# Fitting a nanobody to an arginine-rich face of a 2'-5' RNA ligase family protein

The surface this nanobody covers is crowded with arginines, spread over a helix and a neighbouring strand, with loops and another helical stretch alongside. It belongs to a 2'-5' RNA ligase family protein from an Acidobacteriota bacterium.

Target sequence: MNGVGFSLWLVPAGQVRRRLAALIESLARRFGGPVFAPHVTVLAGVRETERDVAARAEQILGGSSPLPLRFTGLESADTYFRALHLRVETTDALLALHRAARDAFARRDDPPYVPHLSLVYGAPPPAAVVEELRPSTPDGFEARALDVYSTEGPVERWHRVRRLRLR

Starting nanobody: QVQLQESGGGLVQPGGSLRLSCAASGSPVRDYEMGWYRQDPGKGRELVALIDTDGETDYAGSVKGRFTISRDNAKNTVYLEMSSLKPEDTAVYYCNAERFGRSGTDRQFWGQGTQVTVSS

Folding the sequences together gives this model.
């Protein structure tokens, strides 16, 4: 499955990032899916130049403070990029950031925002595996950076092109 | 590809201090998130400390306030300053480098480990 354009991602750091990254890698090994960096998408698939995306992302942040993100449940979906994911609480601060990104890239007609952190791309794992994982999922993380990722092409080619710190 | 070599392990009394070093070659440490892990026999590796490319640090709760991770980019070396050592800190300590901001596998690199023993 190929991605498109650039994406704006809130990313975990430190111990929680290592835990989530290890979980993603373990599930990919077990079920044959791709390995991707743990993230909460603010806006995906922006078809602008890297320079323009980075500049507008900096404006979108506008001196934002670190953003607490809380996980509210582990869910499966029949959707390639959300096959297994942690639902993220839609706080006013997170929604405001998402709306600012939609406005900056003329995406006002996008469907409603459902913030999440994916653990598996492709097909959902068996229900028994999901229940096995549920007690060990983390509570959330504080996002201290907004990353601009190239999400063009296959997942294994995805990479960060810019990091913008929340202050 | 980065290669990592730990040093500075040894035997120390409870309450003592020790400094571990992780010398890197092949790539600059400034491009990696660097970390220290430790491992008891028969158990998995436990994260101890991290330092990211921006110098932000994170610590396991059991070592917070007693251990300090730091990086010297000029010497291409990462340190773990350990103080107020306890017998439960006894373990093999491993240096880790992770290439941050890429998808896929083969993002982590490990040293061979150095033994720390806290005993009277």
């Amino acid at each position: 499955m190929n991605g498109v354009g650039f994406s704006l991602w809130l990313v975990p750091a430190g111990q929680v990032r290592r835990r989530l990254a290890a979980l993603i890698e373990s599930l990919a090994r077990r079920f044959g899916g791709p390995v991707f960096a743990p993230h909460v998408t603010v806006l995906a698939g922006v078809r602008e130049t890297e320079r323009d995306v980075a500049a507008r992302a900096e404006q979108i942040l506008g001196g934002s403070s670190p953003l607490p993100l809380r996980f509210t449940g582990l869910e499966s979906a029949d959707t390639y990029f959300r096959a297994l994911h942690l639902r993220v609480e839609t706080t006013d601060a997170l929604l405001a950031l998402h709306r600012a990104a939609r406005d900056a890239f003329a995406r006002r007609d996008d469907p409603p925002y459902v913030p999440h952190l994916s653990l598996v791309y492709g097909a959902p794992p068996p229900a028994a595996v999901v229940e096995e994982l549920r007690p060990s999922t983390p509570d959330g993380f504080e996002a201290r950076a907004l990353d601009v990722y190239s999400t063009e092409g296959p997942v294994e080619r995805w990479h960060r092109v810019r990091r913008l710190r929340l202050r | 590809q980065v290669q990592l070599q730990e040093s500075g392990g040894g035997l120390v009394q409870p309450g003592g201090s020790l400094r571990l070093s992780c010398a890197a070659s092949g790539s600059p440490v400034r491009d990696y998130e660097m970390g220290w892990y430790r491992q008891d026999p028969g158990k998995g590796r436990e994260l101890v400390a991290l330092i990211d490319t921006d110098g932000e640090t994170d610590y396991a709760g059991s070592v917070k306030g007693r251990f300090t991770i730091s990086r010297d980019n000029a010497k291409n070396t990462v340190y773990l300053e350990m103080s107020s050592l306890k017998p439960e800190d006894t373990a093999v300590y491993y240096c880790n480098a992770e290439r941050f901001g890429r998808s896929g596998t083969d993002r982590q690199f490990w040293g061979q480990g150095t033994q720390v023993t806290v005993s009277s």

Numbering is sequential along each chain and follows no antibody scheme. Every structure here is modelled, and every verdict reflects a predicted interface score, not a measured affinity.

At the start, the binder's Glu33 and Glu98 form salt bridges with Arg17 and Arg18 on the target helix. CDR2 covers target Gly14 and Gln15 and reaches Arg165, while CDR3 makes backbone hydrogen bonds to target Val35, Trp158 and Arg160. Each trial modifies the best design so far and is judged against it.

## The CDR2 and CDR3 flanks

Trial 1 combines E56A in CDR2 with N96S and T105W in CDR3, and it scores far below the starting design. Alanine gives up Glu56's salt bridge to target Arg165, although binder Asp52 picks one up. Ser96 preserves the hydrogen bond to target Arg18. Where Thr105 only grazes target Val35, tryptophan lies against Glu25, Ala28, Arg29 and Val35. Binder Asp58 also loses contacts with target Gln15, and no single mutation can be blamed.

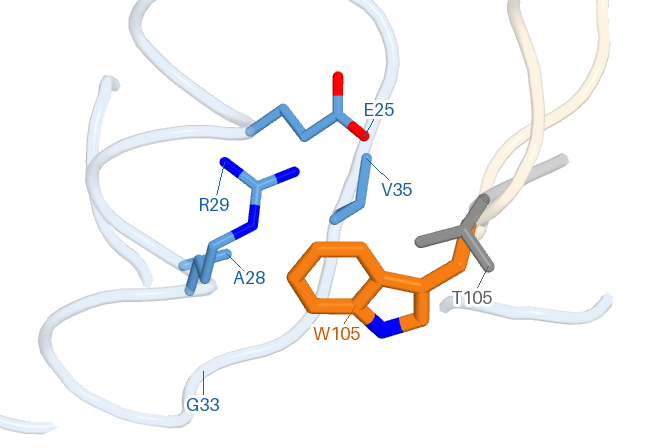
T105W beside target Glu25, Ala28, Arg29 and Val35, with the old side chain gray, the new one orange and target residues blue. Here and below, any dashes link polar atoms that lie close in one sampled model; the text follows the consensus of the predictions, so the two can differ.

Trial 2, D106Y in CDR3, is a large predicted loss. Asp106 has no stable partner in the starting model, whereas tyrosine rests against target Glu25 and Val35. The loop's contacts shift, however: binder Phe100 leaves target Arg17 for Phe36 and Ala37, and binder Gly101 loses its backbone bond to target Arg160. Binder Glu56 also releases target Arg165. The rearrangement apparently costs more than the ring contributes.

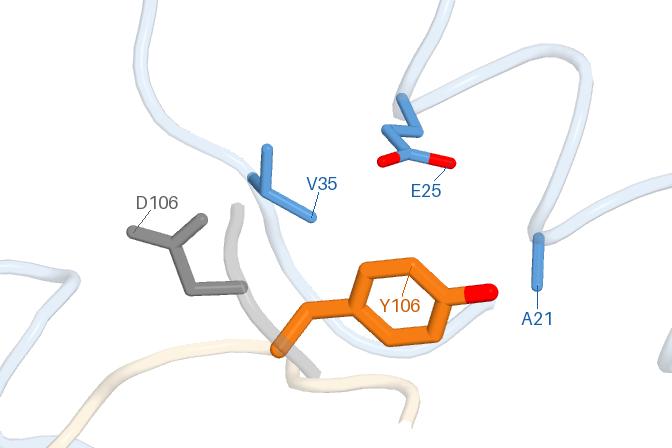
D106Y near target Ala21, Glu25 and Val35, with the old binder overlaid on the new pose.

Trial 3 puts D54P and D58E into CDR2 and is predicted to destabilize the complex severely. Beforehand, Asp54 pairs with target Arg165 and Asp58 hydrogen-bonds to target Gln15. The variant cannot be placed reliably, so its contacts are unknown. Proline may strain the loop, or the longer glutamate may overshoot its partner.

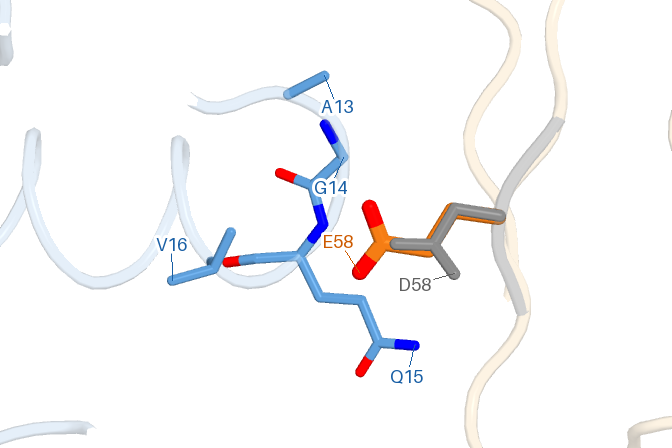
D58E near target Ala13, Gly14, Gln15 and Val16, with the variant overlaid on the earlier pose.

## The arginine helix and the loops around it

Trial 4, E98L in CDR3, is predicted to be harmless, with no real gain, so the starting design stays. Leucine forfeits the salt bridges to target Arg17 and Arg18 but still leans on Arg18, whose long aliphatic stem can accept a hydrophobic neighbour. Binder Ser103 gains backbone bonds to target Phe36 and Ala37, perhaps offsetting contacts lost by binder Glu33, Asp58 and Gly101.

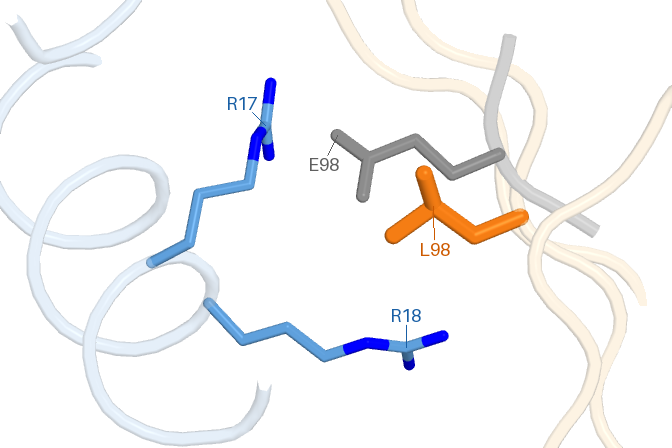
E98L with target Arg17 and Arg18.

Trial 5, S103G in CDR3, is computed to be strongly unfavorable. Ser103 sits against target Val155 and Glu156 and shares a backbone bond with Trp158. With glycine, no convincing binding mode emerges. Glycine could make the same backbone bond, so lost packing or extra flexibility in this particular loop sequence is a likelier cause.

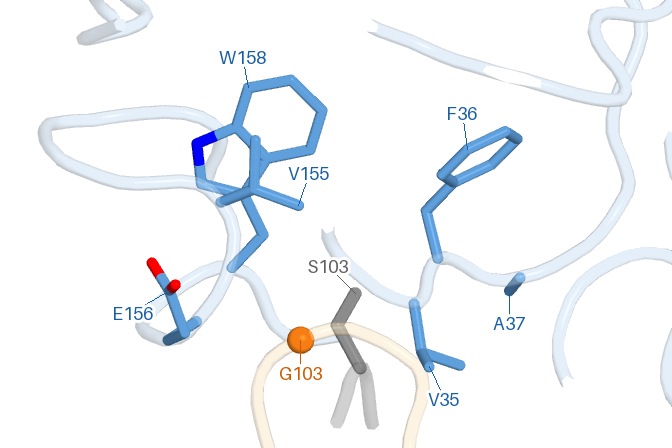
S103G among target Val35, Phe36, Ala37, Val155, Glu156 and Trp158.

Trial 6 changes CDR1 with M34Q and G35E, and the predicted loss is large. Both original residues only brush target Arg18, and the variant has no dependable pose, so contacts explain little. Position 34 usually faces a nanobody's core, which suggests that the fold itself might be disturbed.

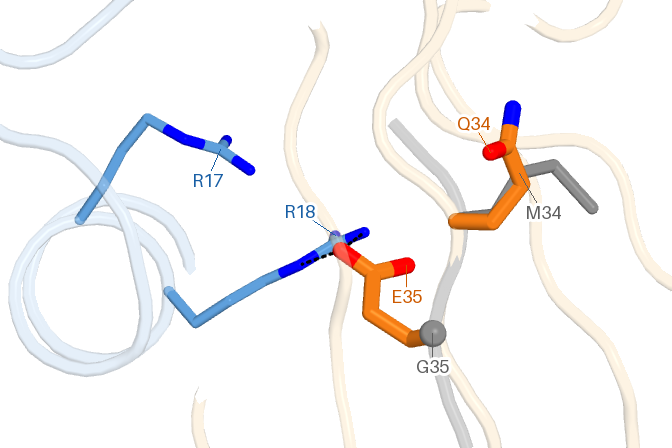
G35E and M34Q beside target Arg17 and Arg18.

Trial 7, E33N in CDR1, scores far below the best design so far. Glu33 bridges to target Arg17 and Arg18, and with the shorter, neutral asparagine the binder's placement becomes uncertain. Since this mutation comes alone, it suggests that charge or reach matters much more here than at binder position 98.

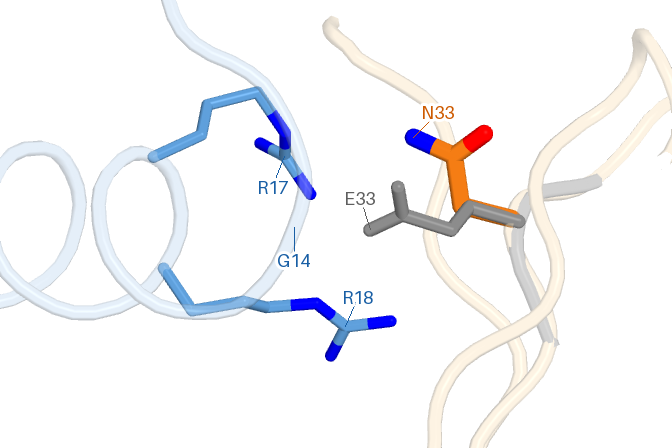
E33N near target Gly14, Arg17 and Arg18, with the variant superposed on the earlier pose.

Trial 8 pairs L50I in CDR2 with G101A in CDR3 and is predicted to be very harmful. Leu50 covers target Gly14 and Arg18, and Gly101 bonds to the backbone of target Arg160. There is no trustworthy model of the variant complex. Both mutations narrow the backbone's options, but their effects cannot be separated.

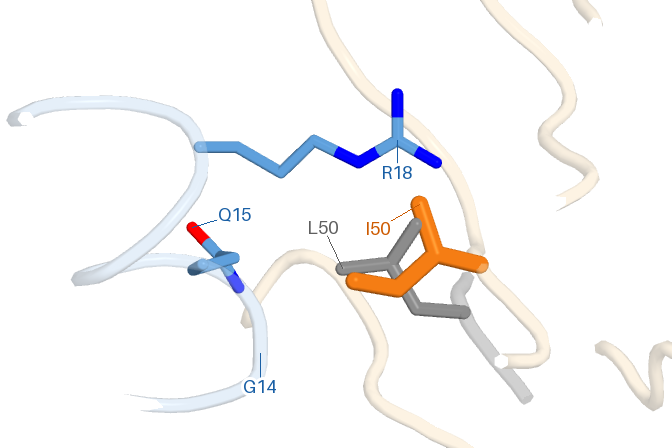
L50I next to target Gly14, Gln15 and Arg18.

## CDR3 between the target's loop and strand

Trial 9, G104L, is computed to be unfavorable. Glycine's backbone bond to target Val35 gives way to leucine packing against target Glu156. Next door, binder Ser103 loses its contact with target Val155 and its backbone bond to Trp158, while binder Glu56 loses target Arg165. The added bulk seems to displace the loop tip.

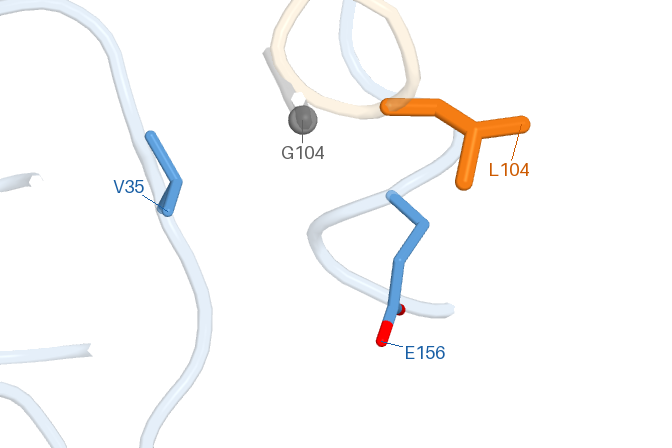
G104L with target Val35 and Glu156.

Trial 10 brings together Y32D in CDR1 with E98L and F100E in CDR3, for a large predicted gain. Neither residue at position 32 holds a lasting contact, and Leu98 again trades salt bridges for packing alone on target Arg18. Phe100 lies against target Arg17 and Arg163, whereas Glu100 forms a salt bridge with target Arg160. Binder Arg102 now hydrogen-bonds to target His159 and the Arg157 backbone, although binder Glu56, Gly101 and Ser103 give up contacts.

A more negative binder plausibly suits this basic surface. E98L alone is neutral, but that does not tell us how the credit divides. All three mutations are carried forward.

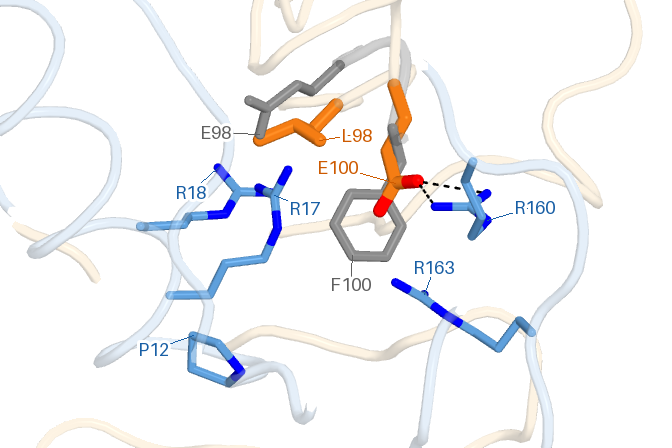
F100E and E98L with target Arg17, Arg18, Arg160 and Arg163.

Trial 11, with L50I, N96D and E100V, scores below this new best design. Ile50 keeps leucine's partners and adds target Gln15, and Asp96 turns a hydrogen bond with target Arg18 into a salt bridge. Val100, however, loses the bridge to target Arg160 and finds no replacement, while binder Arg102 and Ser103 shed contacts. Removing the acid at 100 is a reasonable suspect, though it is not tested alone.

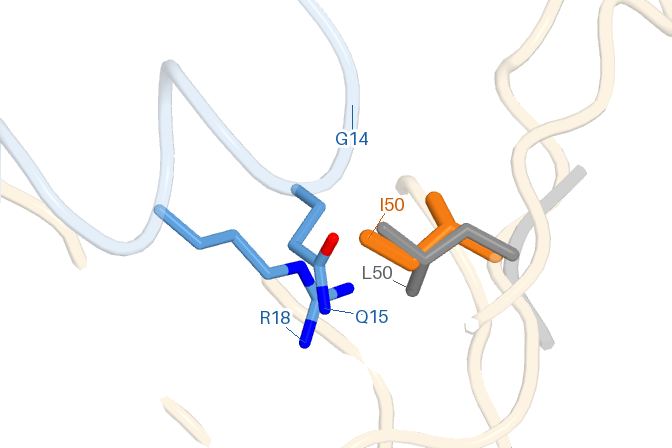
L50I alongside target Gly14, Gln15 and Arg18.

Trial 12, T53E in CDR2 plus R102K in CDR3, is computed to be neutral and is not kept. Thr53 hardly reaches target Arg165, while glutamate pairs with both Arg163 and Arg165. Lysine loses Arg102's hydrogen bonds to target Arg157 and His159 and merely skims the surface. A gain in one loop may cancel a loss in the other.

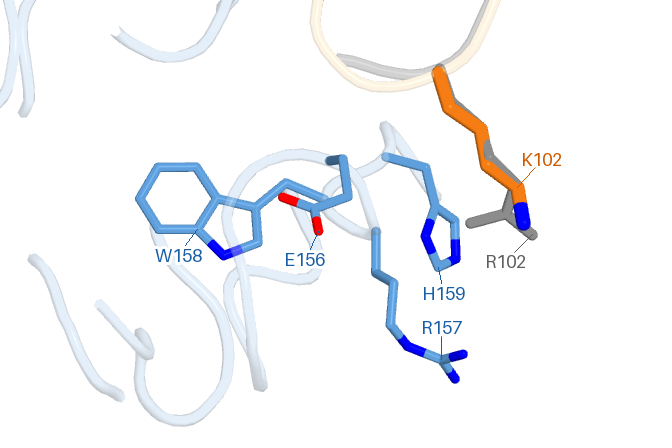
R102K near target Glu156, Arg157, Trp158 and His159.

Trial 13 combines G104N and D106Y and is predicted to destabilize the complex. Gly104 now makes only glancing contact, and asparagine adds packing on target Val35 and Phe36 and a bond to the Val35 backbone. In this background Asp106 has a salt bridge to target Arg17, which tyrosine exchanges for contacts with Ala21 and Glu25. Binder Arg102 also loses its hold on target Arg157 and His159, so the new contacts probably displace more useful ones.

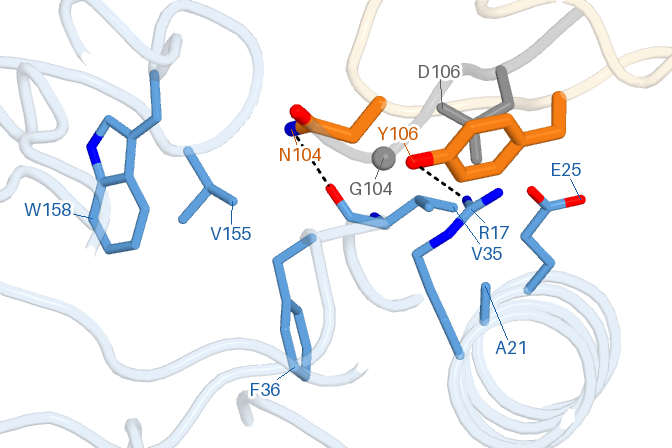
G104N and D106Y with target Arg17, Ala21, Glu25, Val35 and Phe36.

Trial 14 introduces N96Y, R102Y and S103V, a heavy predicted loss. Asn96 hydrogen-bonds to target Arg18, Arg102 to target Arg157 and His159, and Ser103 to the target backbone at Val35, Val155 and Trp158. The variant yields no credible pose. Bulkier, less polar side chains may not fit this network.

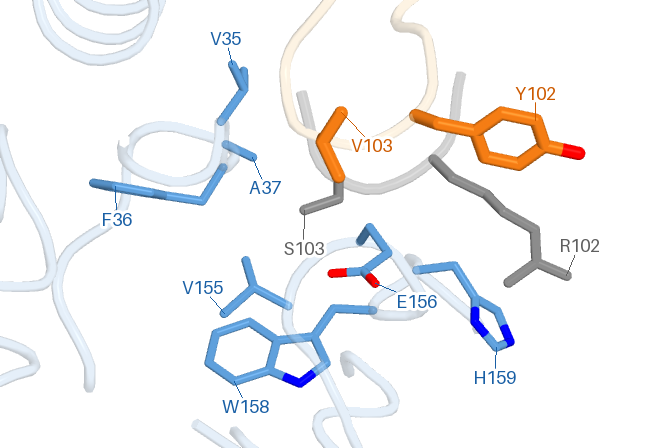
S103V and R102Y among target Val35, Val155, Glu156, Trp158 and His159.

Trial 15, made of L50E, R102Q and G104V, scores far below the best design so far. Again the new contacts cannot be read with confidence. The mutations put a charge where Leu50 covers target Gly14 and Arg18, shorten the side chain that engages target His159, and stiffen the loop near target Val35. Any of these could contribute.

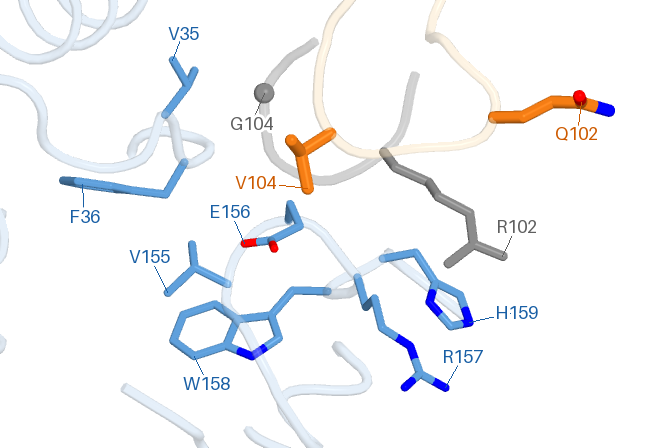
R102Q and G104V near target Val35, Phe36, Arg157 and His159, with the variant overlaid on the earlier pose.

Trial 16 applies R99M, S103G and D106Y and is computed to be highly unfavorable. Position 99 has no consistent target partner before or after. Gly103 loses serine's side-chain contacts but bonds to the backbone of target Phe36, Glu156 and Trp158. Tyr106 swaps the salt bridge with target Arg17 for packing on Ala21. Every variant containing D106Y fares worse, which casts suspicion on it here too.

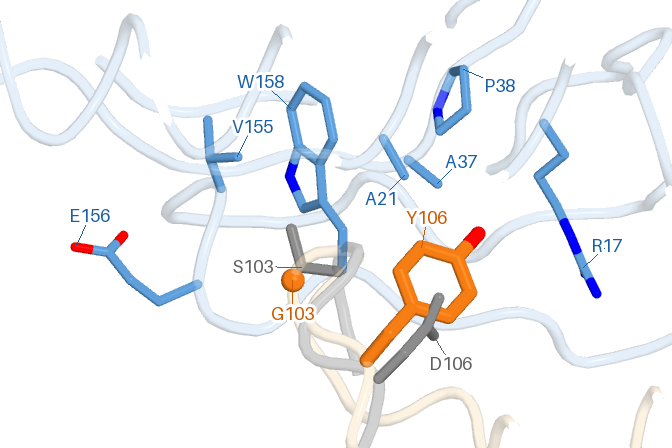
S103G and D106Y with target Arg17, Ala21, Glu156 and Trp158.

Trial 17 pairs S103G with T105R and is predicted to be helpful. Gly103 gives up serine's packing but keeps the backbone bond to target Trp158 and adds one to Phe36. Thr105 has no steady partner, whereas arginine lies against target Val35, and binder Glu100 gains packing on target Arg17. Both mutations are carried forward. Because S103G alone is very harmful in the starting model, its effect seems to depend on the surrounding sequence, and neither mutation can claim this gain by itself.

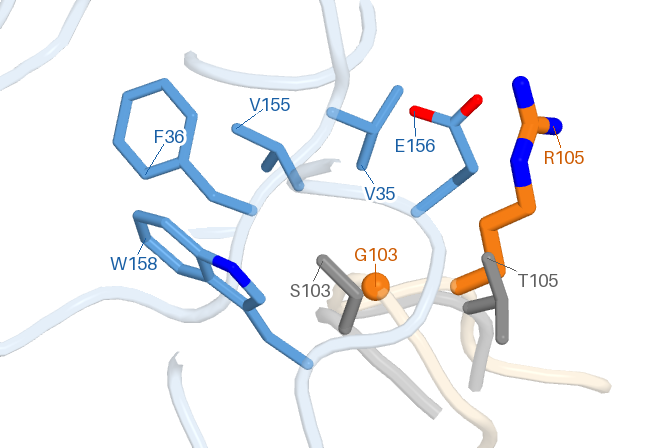
S103G and T105R with target Val35, Phe36, Val155, Glu156 and Trp158.

## CDR2 at the target's C-terminal strand

Trial 18, D54W, is predicted to stabilize the complex. Asp54 touches target Arg165 and forms a salt bridge with it. Tryptophan surrenders the charge but spreads across target Ala145, Arg163, Leu164 and Arg165. A broad aromatic ring suits both nonpolar residues and arginine side chains, which probably explains the gain. Binder Glu56 also settles against target Arg144 and binder Glu100 pairs with target Arg163, while binder Gly103 loses its bond to target Phe36. The mutation is kept.

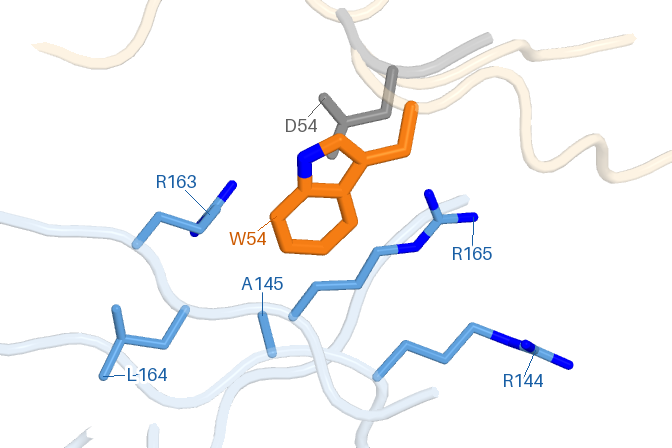
D54W with target Arg144, Ala145, Arg163, Leu164 and Arg165.

## The whole interface

The best design overall comes from trial 18 and carries Y32D, D54W, E98L, F100E, S103G and T105R. It scores far above the start, and its interface is predicted with confidence.

Final nanobody: QVQLQESGGGLVQPGGSLRLSCAASGSPVRDDEMGWYRQDPGKGRELVALIDTWGETDYAGSVKGRFTISRDNAKNTVYLEMSSLKPEDTAVYYCNALREGRGGRDRQFWGQGTQVTVSS

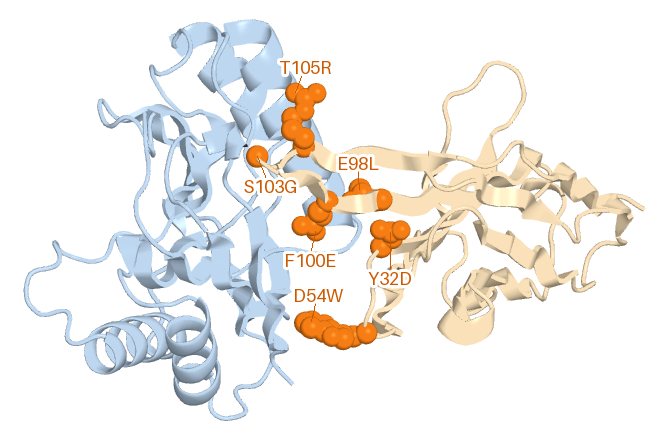
The final complex, with the target pale blue, the binder pale orange and side chains that differ from the start as orange spheres.

The predictions favor acids placed within reach of the target's arginines. In the final model, binder Glu33 pairs with target Arg18, Glu56 with target Arg144 and Arg165, Glu100 with target Arg17, Arg160 and Arg163, and Asp106 with target Arg17. Some salt bridges are dispensable, though: leucine does as well as glutamate at binder position 98, and tryptophan outscores aspartate at 54.

Around the target helix, the favored binder mixes hydrophobic cover from Leu47, Leu50 and Leu98 with hydrogen bonds from Tyr37, Asp58 and Asn96, centred on target Gln15 and Arg18. At the CDR3 tip, it keeps small residues at 101, 103 and 104, with the backbone of 103 bonded to target Trp158. Arg102 engages target His159, and Arg105 covers target Val35.

The clearest things to avoid, each predicted to be harmful on its own, are asparagine at binder position 33, leucine at 104 and tyrosine at 106. Glycine at 103 is favored only in combination with other changes. More generally, the predictions disfavor added bulk in CDR3 when it wins local contacts at the expense of the loop's existing hydrogen bonds and salt bridges.